Changes to a minibinder against a peptidase M48 domain protein

The starting design was an 88-residue minibinder of three helices, set against a largely helical surface of a peptidase M48 domain-containing protein from Kribbella jiaozuonensis. All structures and binding effects described here were computed and would need to be confirmed by experiment.

Target sequence: MKEQHGRWIRGPGQNQIELAPALVADPVALIAIYAHEVGHELLLGSDRISLTRRPDHEPLTDLITVFYGLGIFTANAAYERRPRPNGRGKQPMARGYLREAALAEALAYYALLRGERRPDWDRHLDPPVRRGMRNQLAILHR

Starting binder sequence: MSIKELLEQLLDKIIEFFELILENPPKDEDSKKKLKKLIEEVQKDQVKLYEEIKKESSSGSLDDEKNFDLEKIIEKKISKISKKFLKK

Predicted starting complex, target first:
């Protein structure tokens, strides 16, 4: 009861995020939620992806947040424990739409596109996604 | 720099990044060089912001009022992006 999450609300002409600021205690998750919303505006606002024609739009939205520079926030927020995991409840956007392996692979391609074999920023990734990213990046450099 | 300032700076650079690739896709070497530099700056700013958040979280100096300020900054920037790209 004392822990609630933000949620994303679509409105005509503008998307909105409804947050209970007193209840959001995790700024990493907060930024990851807003990264996701930025991704929506970039994909949907340019009319490149239709929600009704792309059932994969939510995972795609999280994927592009990695490539535009919020991947540490997206990856670390995706698997942070929710305060109420018995919530049949609801999955606020803060939990993300990509599995850990997909996030790790996206981060590895992000590093590859930047020309990085051993990116120093991967030390900030939570250990499971960091290990996956390093493994994938090593494969990509073979 | 404060978390608020780092966040504003990062989001402004993300907006500039998307302005470059969506409205004026880079075709010449000067535009590609500008885009590459911006991508590098965005990554450095992401790392700085993450480090500052973890530092203040560890010291207990990041509270609900600061988080609310962050939310307002982000909502303002998203609204700016939405107005810019949805009208097209």
């Amino acid at each position: 009861m004392k822990e609630q999450h933000g949620r994303w609300i679509r409105g005509p002409g503008q998307n909105q995020i409804e947050l209970a600021p007193a209840l959001v205690a995790d700024p990493v998750a907060l930024i990851a939620i807003y990264a996701h919303e930025v991704g929506h505006e970039l994909l949907l606002g340019s009319d490149r992806i239709s929600l009704t024609r792309r059932p994969d739009h939510e995972p795609l939205t999280d994927l592009i947040t990695v490539f535009y520079g919020l991947g540490i926030f997206t990856a670390n927020a995706a698997y942070e424990r929710r305060p109420r995991p018995n919530g049949r409840g609801k999955q606020p956007m803060a939990r993300g739409y990509l599995r850990e392996a997909a996030l790790a692979e996206a981060l590895a391609y992000y590093a590859l596109l930047r020309g990085e074999r051993r990116p120093d920023w991967d030390r900030h990734l939570d250990p499971p996604v960091r290990r996956g990213m390093r493994n994938q990046l090593a494969i990509l450099h073979r | 720099m404060s978390i608020k300032e780092l966040l504003e700076q990062l989001l402004d650079k993300i907006i500039e990044f998307f302005e470059l690739i969506l409205e004026n896709p880079p075709k010449d070497e000067d535009s590609k060089k500008k885009l590459k530099k911006l991508i590098e700056e965005v990554q450095k700013d992401q790392v700085k912001l993450y480090e500052e958040i973890k530092k203040e979280s560890s010291s207990g100096s990041l509270d609900d009022e600061k988080n609310f300020d962050l939310e307002k900054i982000i909502e303002k920037k998203i609204s700016k992006i939405s107005k810019k790209f949805l009208k097209k």

The binder's first helix lay against target Leu42, Tyr68 and Leu70, and its third ran along target Tyr34, Val38 and Glu41. In the second, Gln46 hydrogen-bonded to the target backbone at Gly69, Gly71 and Ile72, flanked by Gln43 and Tyr50. Below, changed residues belong to the binder, and the residues they touch belong to the target.

One mutant had tyrosine in place of Gln43 and phenylalanine in place of Val47, both in the second helix. Gln43 had hydrogen-bonded to Tyr110 and rested against Arg114 and Trp121, while Val47 had grazed Ile72, Trp121 and His124. The predicted hold on the target loosened sharply, and the starting design remained the running best. No reliable bound structure emerged. Two large rings a turn apart may have crowded this face.

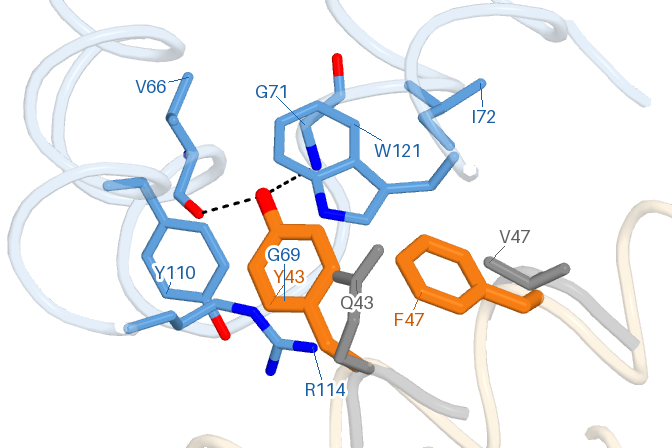
Tyrosine in place of Gln43 and phenylalanine in place of Val47 near target Tyr110, Arg114 and Trp121, with old side chains gray, new ones orange and target residues blue. Here and below, any dashes link polar atoms that lie close in one sampled model; the text counts only contacts that most of the models share.

In the same helix, proline was put in place of Glu40, which had brushed Arg114, and phenylalanine in place of Tyr50. The tyrosine had nestled among Val28, Ile72, Phe73 and His124 and hydrogen-bonded to Asn76. Binding was expected to weaken, and the pair was dropped. The binder's placement became uncertain. Proline disrupts helices and phenylalanine lacks the bonding hydroxyl, so either could have been responsible.

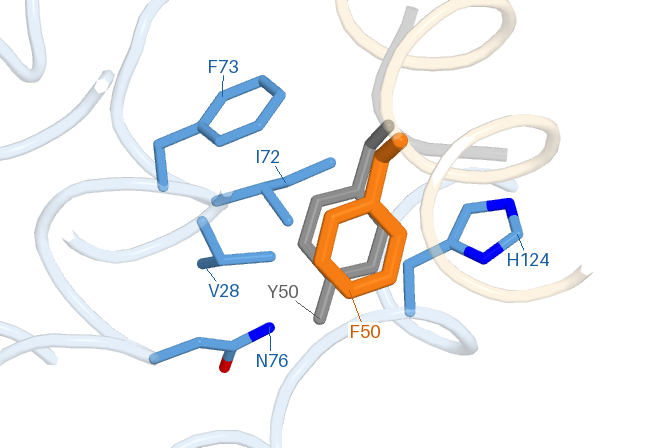
Phenylalanine in place of Tyr50, with target Val28, Ile72, Phe73, Asn76 and His124.

Alanine in place of Phe18, in the first helix, came with glutamine in place of Glu71, in the third. Phe18 had leaned on Leu42 and Tyr68, and Glu71 on Leu19 and Tyr34. Predicted affinity went up, and this mutant became the running best. Ala18 kept only Leu42, while Gln71 kept Leu19 and hydrogen-bonded to the backbone of Ile17. A neutral amide may have suited these nonpolar neighbors better than a charge, although neither change was tested alone.

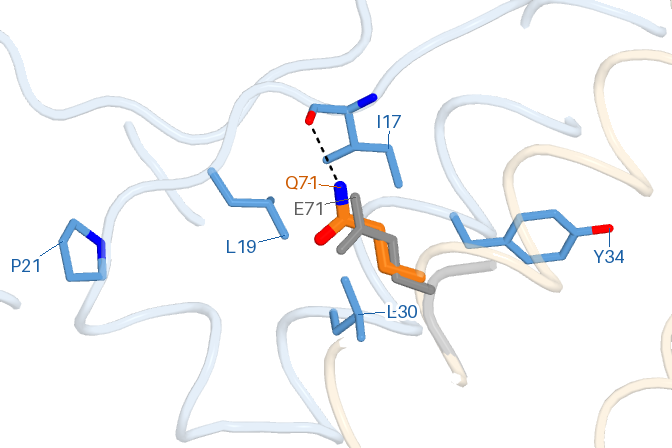
Glutamine in place of Glu71, with target Ile17, Leu19 and Tyr34.

Histidine was then put in place of Gln43, the hydrogen-bonding partner of Tyr110. Computed affinity rose above that of the running best, and the change was kept. His43 hydrogen-bonded to Tyr110, Arg114 and Trp121 and lay against the latter two. Its compact ring, which can both donate and accept hydrogen bonds, probably suited this polar and aromatic cluster.

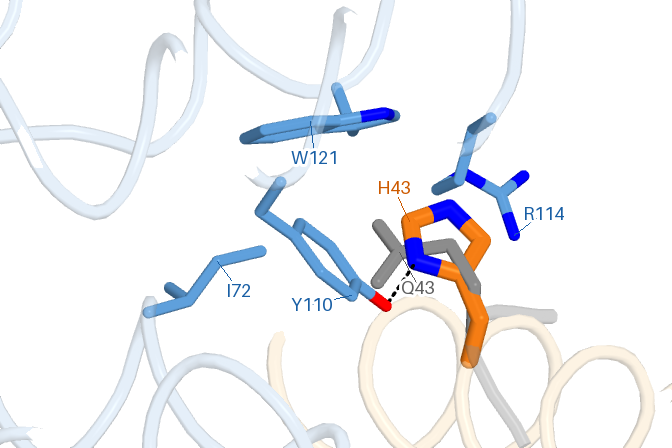
Histidine in place of Gln43, with target Tyr110, Arg114 and Trp121.

Another mutant carried serine in place of Leu62, a loop residue that had grazed Pro27, and glutamine in place of Lys77, which had rested on Tyr34 from the third helix. Modelled binding was weaker, and neither was retained. Ser62 had no lasting partner and Gln77 scarcely reached Tyr34. Reduced nonpolar contact at either site could have explained the decline.

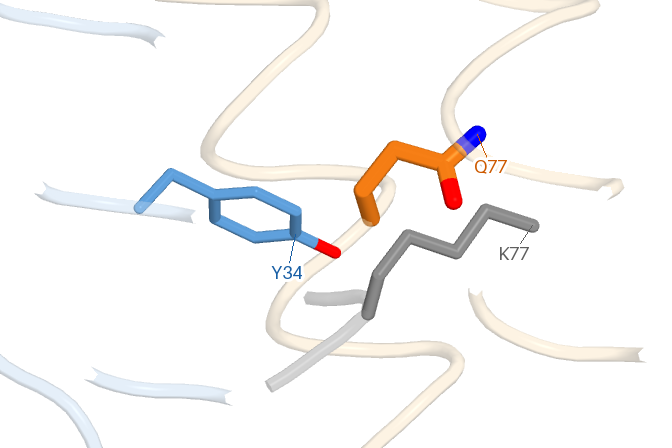
Glutamine in place of Lys77, with target Tyr34.

Tryptophan was tested in place of Phe85, which had lightly touched Glu41 and Gly45 from the end of the third helix. The predicted interaction was preserved, leaving the running best as it was. The larger ring made the same glancing contacts, apparently finding no pocket to fill.

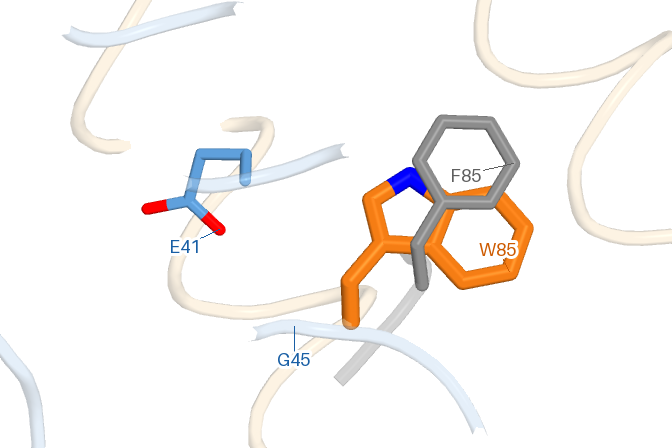
Tryptophan in place of Phe85, with target Glu41 and Gly45.

Glutamine in place of Glu40 was combined with proline in place of Asn67, in the third helix. Glu40 had by now formed a salt bridge with Arg114, whereas Asn67 had only skimmed Ala25 and Pro27. The modelled hold loosened greatly, and the mutant was discarded. Gln40 hardly reached Arg114, and Pro67 met Val24. The lost charge pair, a backbone strained by proline, or both may have been the cause.

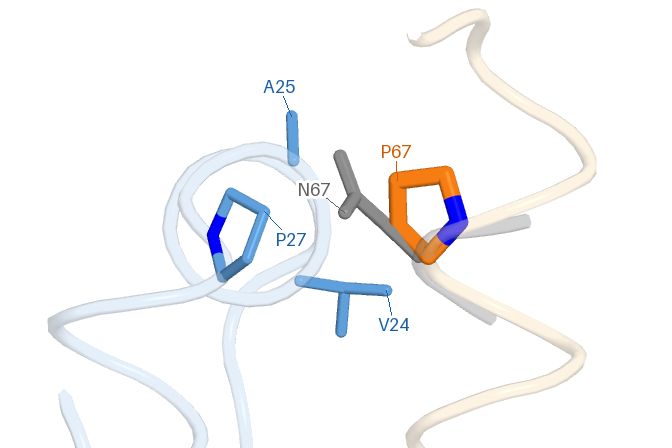
Proline in place of Asn67, with target Val24, Ala25 and Pro27.

Asparagine was placed at position 71 instead of glutamine, which in the running best lay against Ile17 and Leu30. The change was expected to weaken binding and was set aside. Asn71 touched Val24 and Leu30 but no longer Ile17, suggesting that the shorter amide could not reach that target loop.

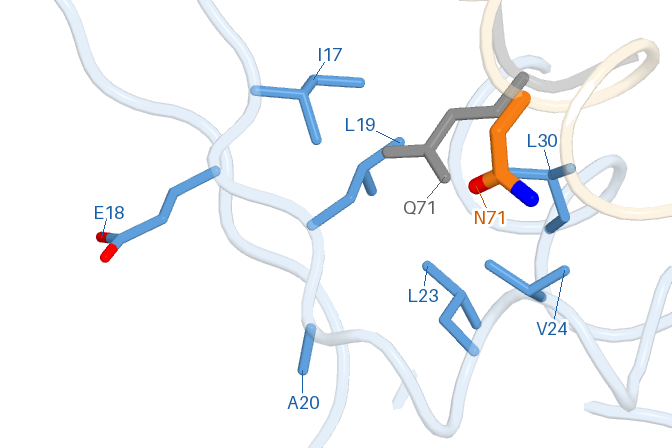
Asparagine in place of Gln71, with target Ile17, Val24 and Leu30.

Glutamine was introduced in place of Val42, which had sat against Gly69 from the second helix. Predicted affinity went down, so valine stayed. Gln42 gained a hydrogen bond to the backbone of Tyr68 but lost the fit against Gly69. The bond perhaps did not repay the cost of moving a polar group out of water.

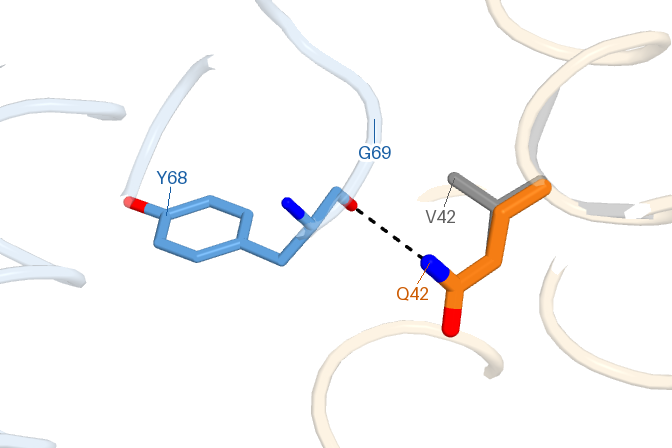
Glutamine in place of Val42, with target Tyr68 and Gly69.

Phenylalanine in place of Leu86 altered a third-helix residue that had just reached Glu41. Computed affinity stayed about level with the running best, which was retained. Phe86 spread across Glu41, Leu44 and Gly45, but this extra contact brought no evident benefit.

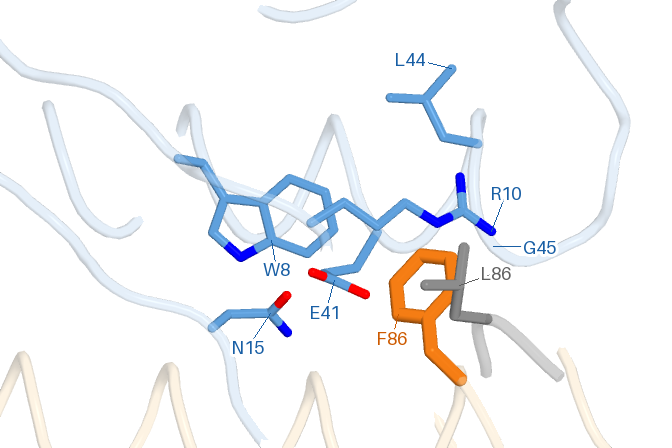
Phenylalanine in place of Leu86, with target Glu41, Leu44 and Gly45.

Also in the third helix, valine in place of Leu70 accompanied lysine in place of Glu75. The old residues had been in faint contact with Pro27 and Ile17, respectively. Modelled binding was much the same, and the pair was not adopted. Val70 settled on Leu30, while Lys75 still only brushed Ile17, which may explain why reversing the charge was tolerated.

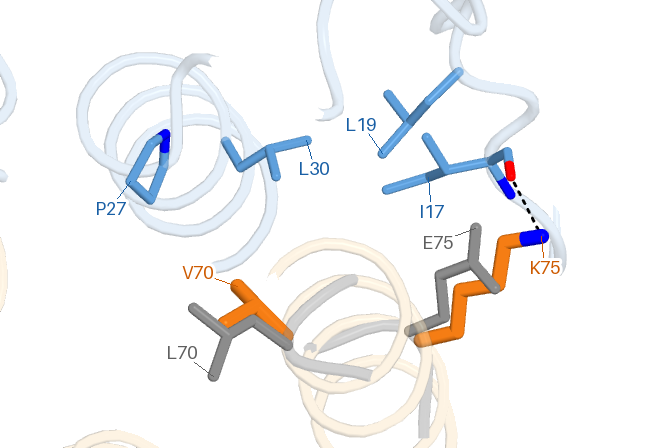
Valine in place of Leu70 and lysine in place of Glu75, with target Ile17, Pro27 and Leu30.

A further mutant had phenylalanine in place of Leu22, which had touched Leu42 from the first helix, and methionine in place of Tyr50, the partner of Asn76. The predicted interaction was weakened, and both were dropped. Phe22 added Glu41 and Gly45. Met50 kept tyrosine's other neighbors but lost the bond to Asn76, and binder Glu51 lost its bond to His124. Those losses were a plausible cause, though a cost from Phe22 could not be excluded.

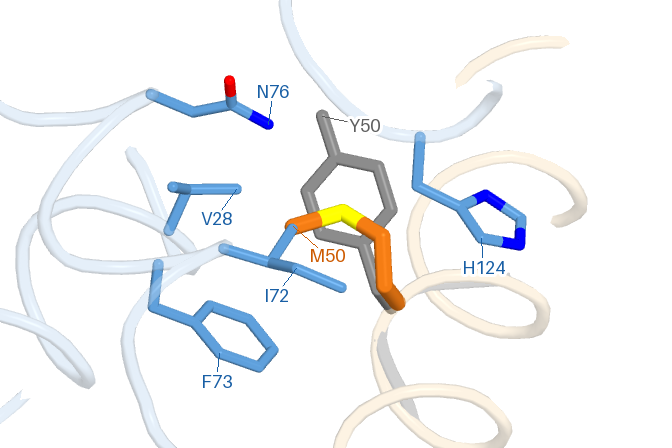
Methionine in place of Tyr50, with target Val28, Ile72, Phe73, Asn76 and His124.

In the first helix, threonine was put in place of Ile14 and tryptophan in place of Ile15. Ile14 had contacted Tyr34, Val38, Tyr68 and Leu70, while Ile15 had only skimmed Tyr34. The predicted hold tightened, making this mutant the running best. Thr14 kept the same partners, and Trp15 lay on Val38 and Glu41. The broad ring may have covered surface that isoleucine could not reach, but the two contributions were not separated.

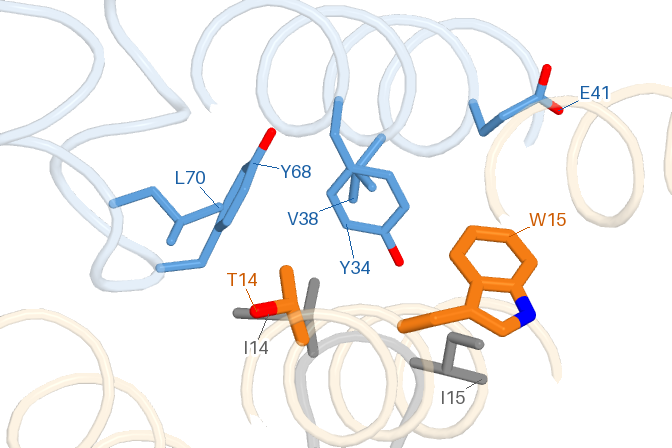
Threonine in place of Ile14 and tryptophan in place of Ile15, with target Tyr34, Val38, Glu41, Tyr68 and Leu70.

Arginine was tried in place of Glu75, which now rested on Leu19. Binding was expected to be essentially unchanged, and glutamate stayed. Arg75 hydrogen-bonded to the backbone of Pro21 and Val24 and touched Leu30. Binder Ile53, however, lost Pro27 and Phe73, so gains and losses may have cancelled.

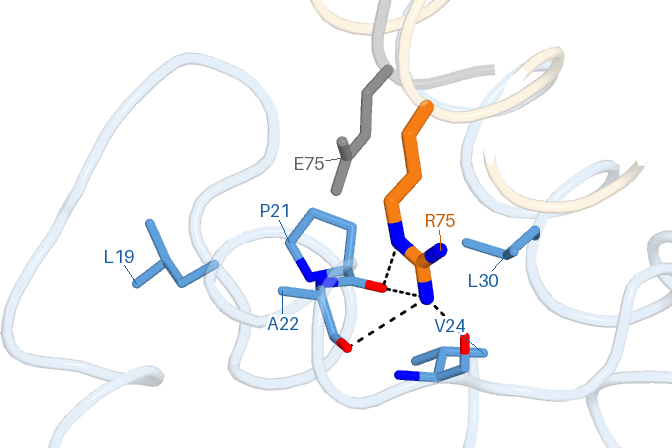
Arginine in place of Glu75, with target Leu19, Pro21, Val24 and Leu30.

Methionine in place of Phe17 changed a first-helix residue that had leaned on Tyr68. Predicted affinity stayed about the same, and the running best stood. Met17 also leaned on Tyr68, suggesting that nonpolar bulk sufficed without a ring.

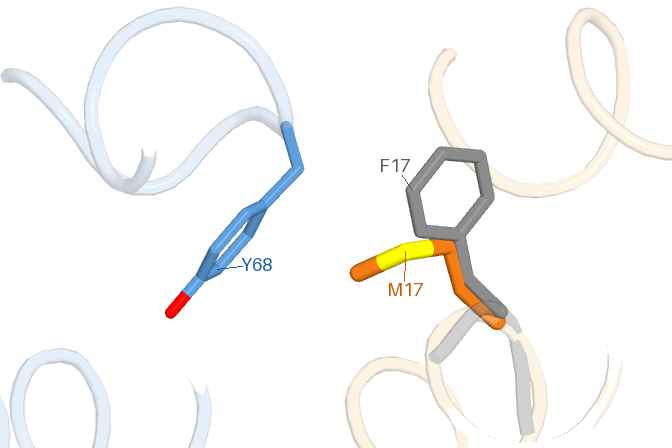
Methionine in place of Phe17, with target Tyr68.

Arginine in place of Glu75, the neighbor of Leu19, was also paired with isoleucine in place of Leu86, which now grazed Asn15. Computed affinity remained near that of the running best, and neither was kept. Arg75 bonded to the Val24 backbone, Ile86 had no consistent partner, and binder Ile53 again lost its contacts. The same trade-off probably applied.

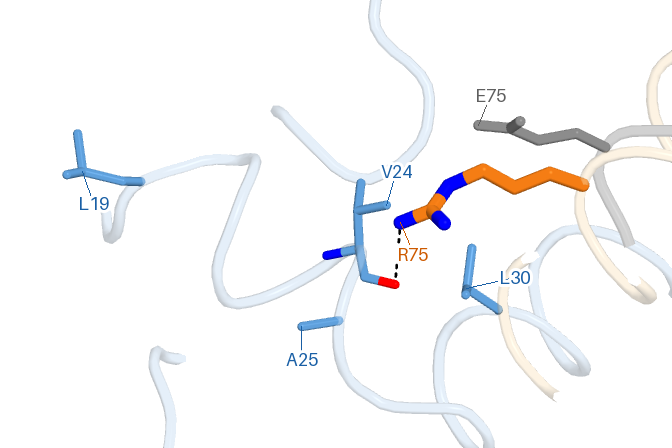
Arginine in place of Glu75, with target Leu19, Val24 and Leu30.

Glutamate was put in place of Tyr50, which still bonded to Asn76 amid Val28, Ile72, Phe73 and His124. Modelled binding was far weaker, and tyrosine stayed. No dependable bound arrangement was found, probably because a charge had replaced a ring in a largely nonpolar pocket.

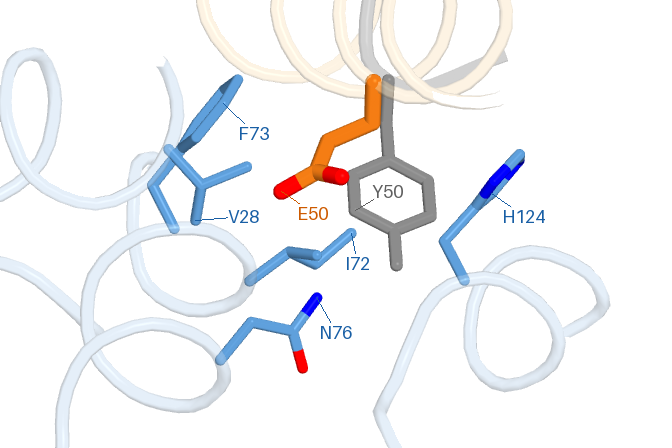
Glutamate in place of Tyr50, with target Val28, Ile72, Phe73, Asn76 and His124.

The best design overall carried Thr14, Trp15, Ala18, His43 and Gln71. It was predicted to bind far better than the starting design, with a confidently modelled interface.

Final binder sequence: MSIKELLEQLLDKTWEFAELILENPPKDEDSKKKLKKLIEEVHKDQVKLYEEIKKESSSGSLDDEKNFDLQKIIEKKISKISKKFLKK

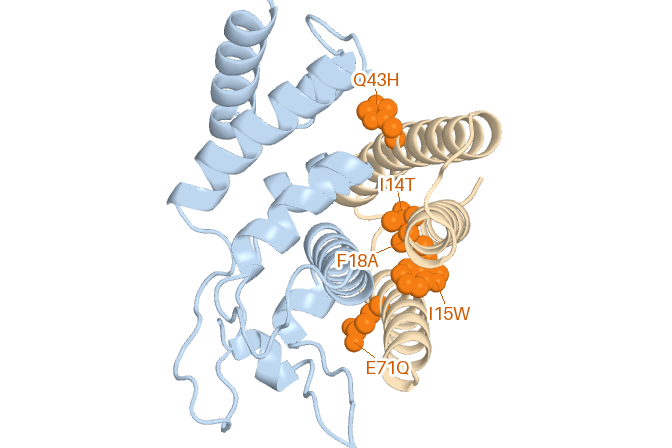
The whole final complex, with the target pale blue, the binder pale orange and side chains that differ from the start shown as orange spheres.

The predictions favored a binder anchored by its second helix. There, histidine at 43 suited target Tyr110, Arg114 and Trp121, tyrosine at 50 filled the pocket beside target Asn76, and a small nonpolar residue at 42 fitted against target Gly69. Binder Gln46, never varied, bonded to the target backbone, and binder Glu40 paired with target Arg114. In the first helix, threonine at 14 with tryptophan at 15 was favored over the isoleucines. Alanine at 18 was favored together with glutamine at 71, where asparagine appeared too short. Binder positions 17, 75, 85 and 86 tolerated the alternatives tried without predicted gain. The predictions argued against a negative charge at 50, glutamine at 42 and paired large rings at 43 and 47. Less certainly, since each came with another change, they also disfavored helical prolines, uncharged residues at 40, loss of the hydroxyl at 50, and serine at 62 or glutamine at 77.